A lone histidine, set in a short loop between arginine-rich helices, marks the site considered here on small ribosomal subunit protein bS20 from Verrucomicrobiota. The binder was an antibody Fv. All structures and binding outcomes below were computed, not measured.

Target: MMPNTKSAERRVRSTERRRLRNRRVTGKLRRIEKQFRALVTAGKKAEAAAALVEVTSAYAKAAKSGIVHARTADRKKSRLALSVNRIK

Starting design: VH: QVQLVQSGAEVKKPGSSVKVSCKASGYTLTGSYAEWVRQAPGQGLEWMGIINTSKGTPDYNQRFKGRVTITADESTSTAYMELSSLRSEDTAVYYCARDAPEKEQAEILWGQGTLVTVSS VL: DIVMTQTPLSLSVTPGQPASISCRSSQSLLYGDINLGLHWYLQKPGQSPQLLIYEVSKRASGVPDRFSGSGSGTDFTLKISRVEAEDVGVYYCMQMLGPPSTFGQGTKLEIK

Folding the sequences together gives this model.
């Protein structure tokens, strides 16, 4: 059963706003995660550890907002932390 | 070794409730996730919900909102799924799936499944 | 909800031949620079599902290297380089990017 026209229009607008917000958050996360990975590749453990704080915070915020599964965010944070620990 | 053992098969009448348990043995599940998935006969997999076992905060598939309750007991390493107001369409095998202790791999263990039959 | 669409829904393959299964999501599964939430499961006859591939392309423990996963964004592929009799079952893709998690319809693989 289809909802009435006004209900359908509200869903379309809400979906569009969510998609735009997700793109902005994703863009910022992409930038800071790329910087983090560069530090890990360069073997800069102290700098990578500092950058890790910002990246893990971004994933935690995404999970709280419902953009990303908490399980997936937690898994990602764990793997990022392991990559820092492996720097000699 | 790590295992997920689910409670036994159940036959239920429409309108009643069922509570399925999923016990982990061989490791502690603190801070892990437990999720529930069902499969009706001859059908695909349907995700029901998930819980963080240490925080106790579940997240449900909206399709089941109001009928499903997912809980966990850390002291016994057991997760539970209760489905109320059962209908014949709820006849399915119910699976639990949980994180395995192997941290370097994204291993997920599945229980053996619990058949719940809803019939008059 | 993110809809996962698998093609084909059924495959009949001669032993030793390759197989390919496609999975498409109704919205991008990218978050940051990687696809975190796309997994593949195999359900052999009479068994529980088992994790085959996680995070698009990573093989789970004990999975033979004839299985590979690839893709990005909305389009993902599972390939079996040489199908063996033990590969019979139903293959499911699953997204775990955003709640609720969703599965594809399944692809039944049979030996011809």
């Amino acid at each position: 059963m289809m909802p009435n026209t006004k209900s359908a229009e509200r869903r379309v607008r809400s979906t569009e706003r969510r998609r735009l917000r997700n793109r902005r958050v994703t863009g910022k996360l992409r930038r800071i995660e790329k910087q983090f990975r560069a530090l890990v590749t360069a073997g800069k453990k102290a700098e990578a550890a500092a950058a890790l704080v910002e990246v893990t915070s971004a994933y935690a915020k995404a999970a709280k907002s419902g953009i990303v599964h908490a399980r997936t965010a937690d898994r990602k944070k764990s793997r990022l932390a392991l990559s820092v620990n492996r720097i000699k | 070794q790590v295992q997920l053992v689910q409670s036994g098969a159940e036959v239920k009448k429409p309108g009643s409730s069922v509570k399925v348990s999923c016990k982990a043995s061989g490791y502690t599940l603190t801070g892990s996730y437990a999720e529930w998935v069902r499969q009706a006969p001859g059908q695909g997999l349907e995700w029901m919900g998930i819980i963080n076992t240490s925080k106790g905060t579940p997240d449900y598939n909206q399709r089941f909102k109001g009928r499903v309750t997912i809980t966990a007991d850390e002291s016994t390493s057991t997760a539970y799924m209760e489905l109320s107001s059962l209908r014949s369409e709820d006849t399915a095998v119910y699976y639990c799936a949980r994180d395995a202790p192997e941290k370097e791999q994204a291993e997920i263990l599945w229980g053996q499944g619990t058949l719940v039959t809803v019939s008059s | 909800d993110i809809v996962m669409t698998q093609t084909p829904l059924s495959l009949s393959v001669t032993p030793g031949q390759p197989a390919s299964i496609s999975c498409r999501s109704s919205q991008s599964l990218l978050y940051g620079d990687i696809n975190l939430g796309l997994h593949w499961y195999l359900q052999k006859p009479g068994q529980s599902p088992q994790l085959l591939i996680y995070e698009v392309s990573k093989r789970a423990s004990g999975v033979p290297d004839r299985f590979s996963g690839s893709g990005s964004g909305t389009d993902f592929t599972l390939k079996i380089s040489r199908v063996e009799a033990e590969d019979v079952g139903v293959y499911y893709c699953m997204q775990m990017l955003g709640p609720p998690s969703t599965f594809g319809q399944g692809t039944k693989l049979e030996i011809k």

Numbering is sequential along each chain. Binder residues are marked heavy or light, and unmarked residues belong to the target. At the start, light Met96, Leu97, Pro99 and Ser101 surrounded the histidine, His69. Light Tyr31 lay on a largely hydrophobic patch formed by Thr26, Leu29, Tyr59, Ala62, Ile67 and Val68, while heavy Tyr33 and Asp99 helped hold Arg71.

Round 1 tested heavy Lys103→Asp/light Pro99→Asn, and predicted binding moved sharply downward. The proline had rested against His69, whereas the lysine had only grazed Arg75. The variant could not be placed reliably on the target, so neither mutation could be singled out, and the starting design was kept.

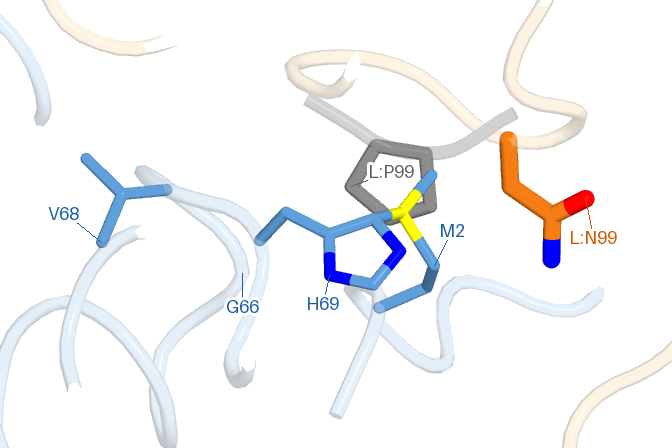
Light Pro99→Asn beside Val68 and His69, with the old side chain gray, the new one orange and target residues blue. The close-ups each come from a single predicted structure, whose polar contacts are dashed; the text goes by what most predictions agree on, which may be fewer bonds.

In round 2, heavy Ala106→Leu/light Gly98→Arg was expected to strengthen the complex. The leucine packed against Arg75, which alanine had scarcely reached, and the new arginine hydrogen-bonded to the backbone of Ile67. Longer side chains probably bridged gaps left by the small ones. Both were carried forward.

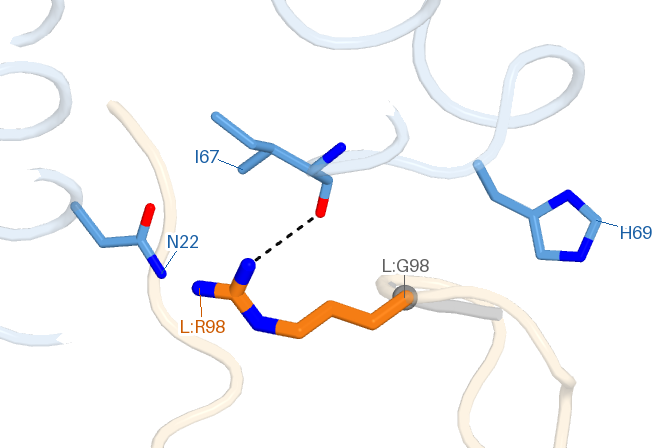
Light Gly98→Arg with Asn22, Ile67 and His69.

Round 3 brought light Leu97→Asn/Arg98→Gln, which the model said weakened the interface. The asparagine kept the main-chain hydrogen bond to His69 but lost leucine's packing on Val68, and the shorter glutamine no longer bonded to Ile67. Either loss may have loosened the hold on the target loop, and the pair was dropped.

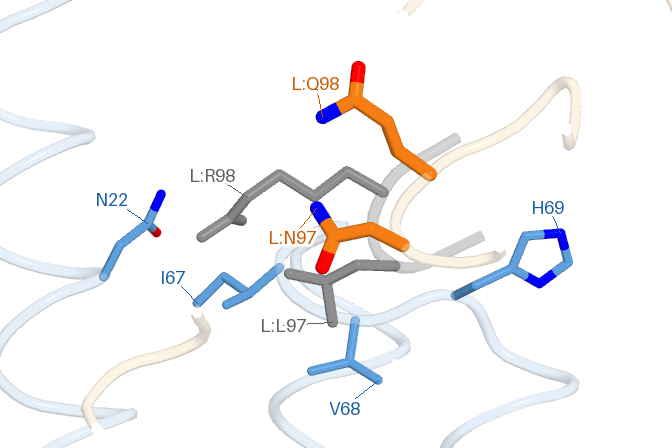
Light Leu97→Asn/Arg98→Gln with Ile67, Val68 and His69.

Heavy Asn52→Trp/Glu104→Arg with light Tyr31→Leu/Asp33→Gly, in round 4, appeared to compromise predicted binding severely. No dependable complex emerged. The mutations removed the acids paired with Arg86 and Arg37, took the ring off the hydrophobic patch and added bulk near Asp74, any of which could have contributed.

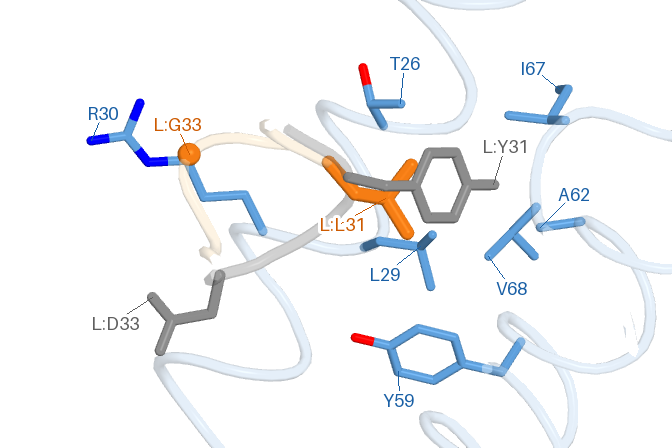
Light Tyr31→Leu/Asp33→Gly with Leu29, Arg30, Tyr59 and Val68.

With heavy Tyr33→Phe and light Tyr31→Arg/Leu36→Phe/Ser101→Glu in round 5, binding was expected to decrease relative to the best design so far. The antibody adopted a different pose, with heavy Phe33 on Arg17, light Arg31 against the like-charged Arg11, and light Glu101 lacking serine's bond to His69. A charge at light 31 plausibly suited the hydrophobic patch poorly, though it was not tested alone.

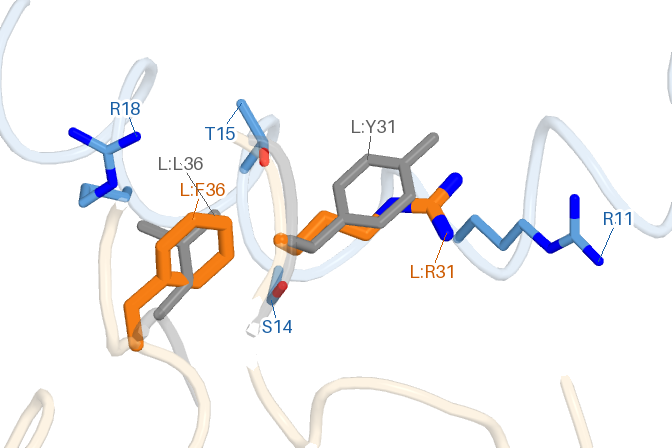
Light Tyr31→Arg/Leu36→Phe with Arg11 and Arg18, the old binder overlaid on the new pose.

In round 6, light Gly32→Glu/Leu36→Trp greatly reduced modelled binding. The tryptophan kept leucine's partners and added Val68 and Ala73, but the pose shifted. The backbone bond from light 32 to Arg30 disappeared, and light Tyr31 left Tyr59. The large ring may have gained its contacts at its neighbours' expense.

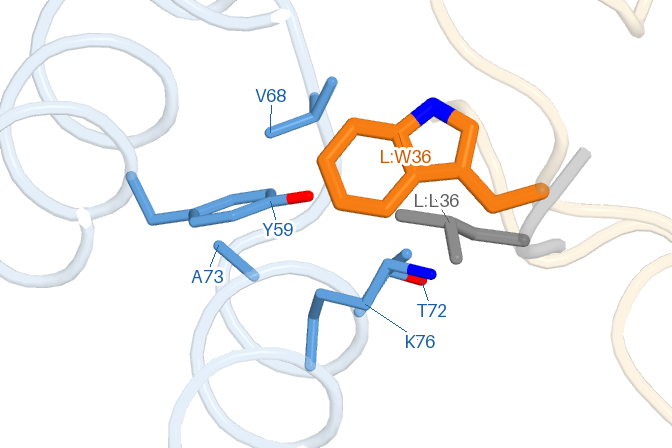
Light Leu36→Trp with Tyr59, Val68, Thr72, Ala73 and Lys76.

Round 7 combined heavy Tyr33→Ile/Asp99→Gly with light Glu55→Asp/Ser101→Thr, and the direction of predicted binding was steeply downward. The original residues had made polar bonds to Asp74, Arg71, Arg75 and His69, respectively. The variant had no trustworthy pose, but depriving Arg71 of both an aromatic neighbour and a counter-charge was a plausible cost.

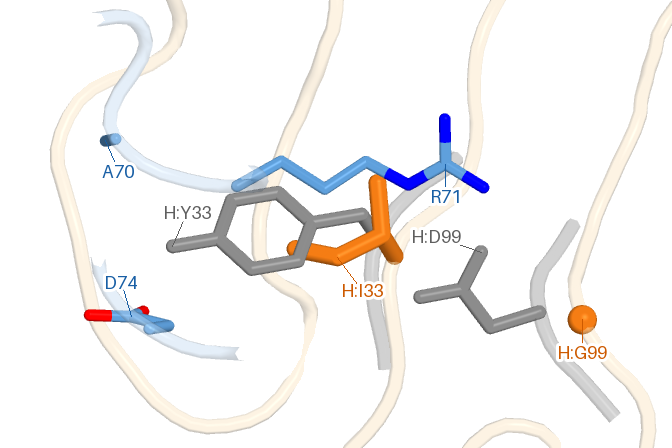
Heavy Tyr33→Ile/Asp99→Gly with Ala70, Arg71 and Asp74.

In round 8, heavy Asp99→Gly with light Gly32→Val/Asp33→Glu/Leu36→Ile was expected to weaken the complex. Glycine could not maintain the salt bridge to Arg71, the valine lacked the backbone bond to Arg30, the glutamate lay on Lys76 instead of pairing with Arg37, and the isoleucine missed Tyr59. These losses could not be ranked, and the round 2 design stayed in place.

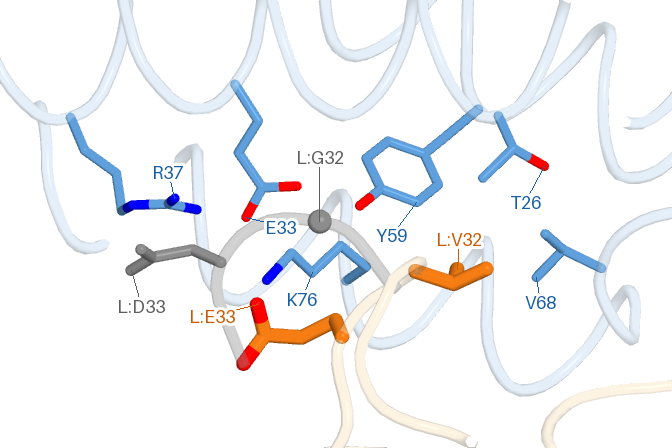
Light Gly32→Val/Asp33→Glu with target Glu33, Arg37, Tyr59 and Lys76.

For light Leu36→Lys/Met96→Thr, in round 9, the model reported a much weaker interface. The leucine had packed against Tyr59, Thr72 and Lys76, and the methionine against His69 and Arg71. No reliable arrangement was found, perhaps because the new lysine was repelled by Lys76 or the threonine was too short to replace methionine.

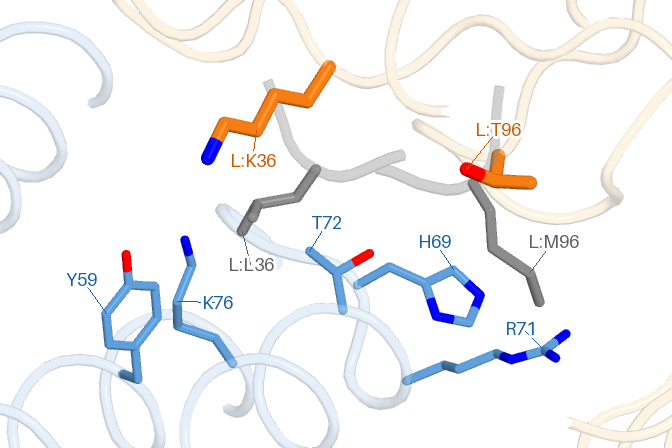
Light Leu36→Lys/Met96→Thr with Tyr59, His69, Arg71, Thr72 and Lys76.

Light Tyr31→Phe/Gly32→Pro, in round 10, appeared to boost computed binding. Phenylalanine kept a ring on the hydrophobic patch, while proline packed on Arg30 and preserved the backbone bond to it. Light Asp33 switched its salt bridge from Arg37 to Arg30. Shedding a hydroxyl in nonpolar surroundings may have helped, as may stiffening the loop. Both mutations were retained.

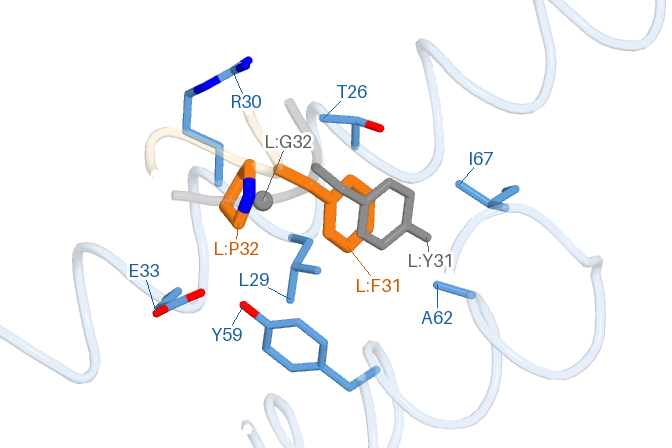
Light Tyr31→Phe/Gly32→Pro with Thr26, Leu29, Arg30 and Tyr59.

Once heavy Lys103→Tyr/light Tyr54→Gln was introduced in round 11, binding was expected to fall below that of the best design so far. The lysine had merely brushed Arg75 and Arg79, and its replacement found no stable partner, while the glutamine gained a hydrogen bond to Arg75. The contacts did not explain the decline.

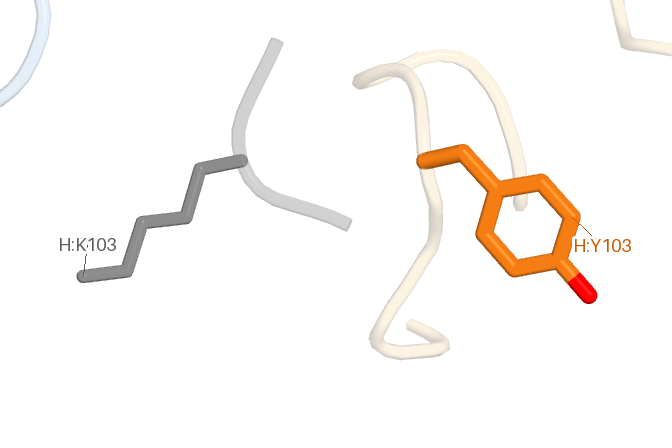
Heavy Lys103→Tyr, with no target residue near enough to be drawn.

In round 12, heavy Tyr33→Phe/light Tyr54→Arg greatly reduced predicted binding. Phenylalanine still packed against Arg71 and Asp74 but had no hydroxyl to bond to the latter, and the arginine put positive charge beside Arg75. Heavy Glu104 also lost its bridge to Arg86. Missing bonds and repulsion were both credible causes.

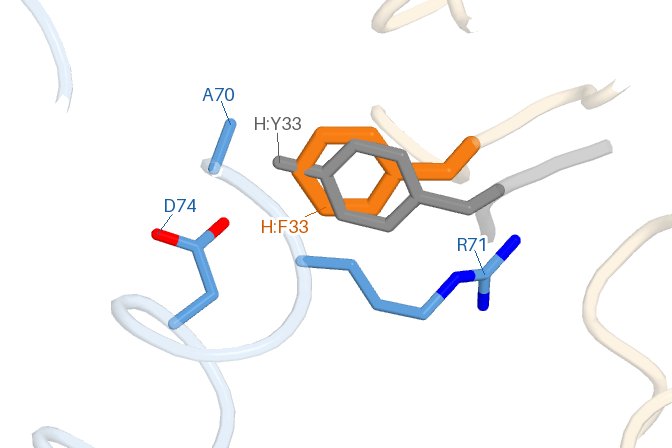
Heavy Tyr33→Phe with Ala70, Arg71 and Asp74.

Round 13 tried heavy Leu106→Ala/light Pro99→Ser, and modelled binding went sharply down. Alanine gave up leucine's packing on Arg71 and Arg75, serine hardly reached His69, and light Glu55 lost its salt bridge to Arg75. Trimming both side chains probably left these target residues poorly covered. The round 10 design was kept.

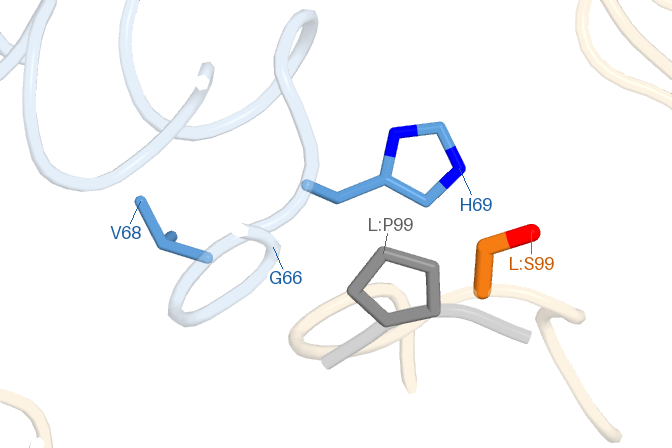
Light Pro99→Ser with Gly66, Val68 and His69.

In round 14, heavy Gln105→Pro with light Ile34→Glu/Pro99→Ser/Ser101→Phe was expected to strengthen the complex. Where isoleucine had only skimmed Lys76, glutamate formed salt bridges to it and Arg37, despite the nearby target Glu33. Light Phe101 replaced a hydrogen bond to His69 with packing, possibly compensating for the loss of light Pro99, and heavy Asp59 now bonded to the histidine. Heavy Pro105 made no lasting contact. All four were carried forward, their separate contributions unknown.

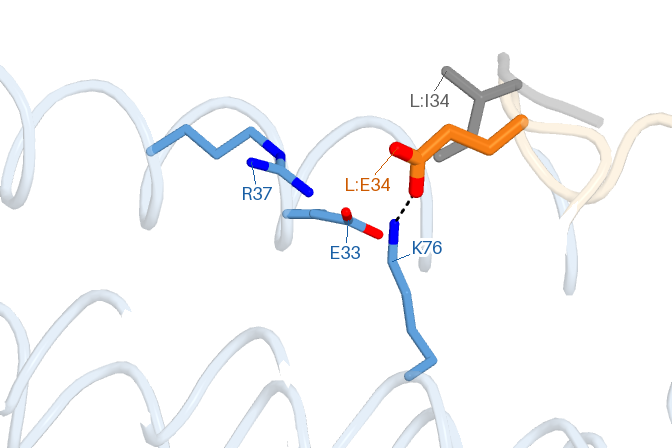
Light Ile34→Glu with target Glu33, Arg37 and Lys76.

Round 15 joined heavy Glu102→Tyr/Leu106→Ala to light Phe31→Leu/Phe101→Ser, which weakened the interface in the model. Light Leu31 kept Tyr59 and Val68 but left the rest of the patch uncovered, the alanine lost Arg75, and the serine returned to hydrogen bonding with His69. Heavy 102 remained peripheral. Reduced packing seemed the likeliest explanation.

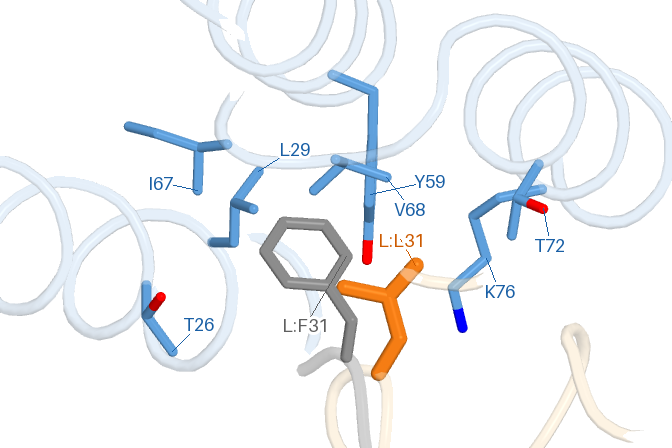
Light Phe31→Leu with Thr26, Leu29, Tyr59, Ile67 and Val68.

Heavy Asp99→Gln/Glu102→Asp, in round 16, appeared to compromise predicted binding badly. Heavy Asp99 had formed a salt bridge with Arg71, whereas heavy Glu102 had only grazed Arg75 and Ser78. The variant gave no convincing pose, and neutralizing the partner of Arg71 was the more probable, though unproven, cause.

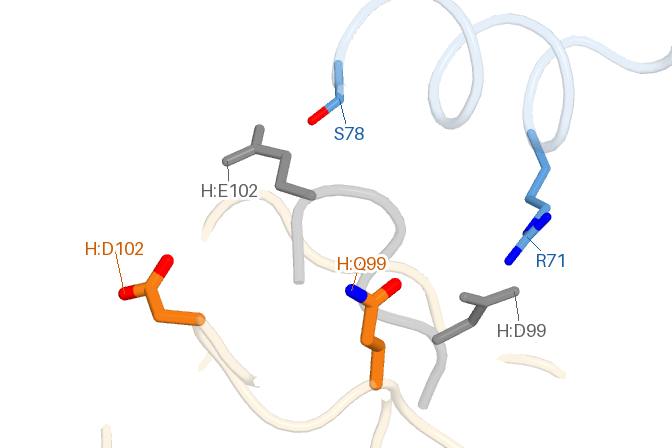
Heavy Asp99→Gln/Glu102→Asp with Arg71 and Ser78.

The best design overall was that of round 14, predicted to bind far better than the start. It carried heavy Gln105→Pro/Ala106→Leu and light Tyr31→Phe/Gly32→Pro/Ile34→Glu/Gly98→Arg/Pro99→Ser/Ser101→Phe.

Final design: VH: QVQLVQSGAEVKKPGSSVKVSCKASGYTLTGSYAEWVRQAPGQGLEWMGIINTSKGTPDYNQRFKGRVTITADESTSTAYMELSSLRSEDTAVYYCARDAPEKEPLEILWGQGTLVTVSS VL: DIVMTQTPLSLSVTPGQPASISCRSSQSLLFPDENLGLHWYLQKPGQSPQLLIYEVSKRASGVPDRFSGSGSGTDFTLKISRVEAEDVGVYYCMQMLRSPFTFGQGTKLEIK

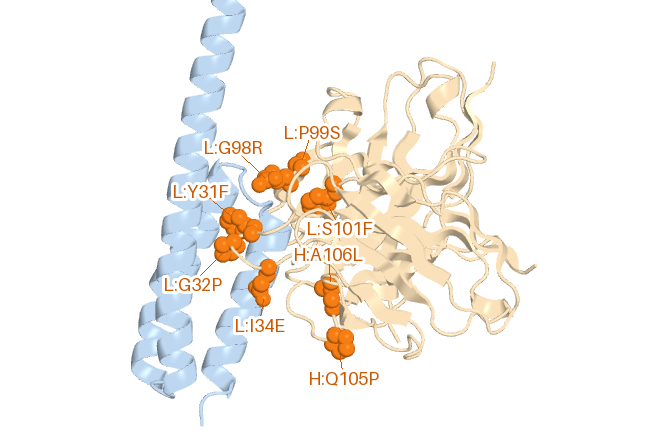
The final complex, with the target pale blue, the binder pale orange and side chains that differ from the start as orange spheres.

Because mutations always came in groups, the preferences at individual positions remained inferences. On the hydrophobic patch, the predictions favored an aromatic ring at light 31, flanked by proline at light 32 and leucine at light 36. Along the His69 loop, they favored nonpolar packing from light Met96, Leu97 and Phe101, with a long hydrogen-bond donor, light Arg98, reaching the target backbone.

For the basic helices, they favored acids backed by packing: heavy Asp99 and Tyr33 at Arg71, heavy Glu104, heavy Leu106 and light Glu55 at Arg75, light Asp33 at Arg30, and light Glu34 between Arg37 and Lys76. They disfavored designs that removed salt-bridging acids, placed positive charge at light 31, 36 or 54, put a bulky ring at light 36, or shortened heavy Leu106.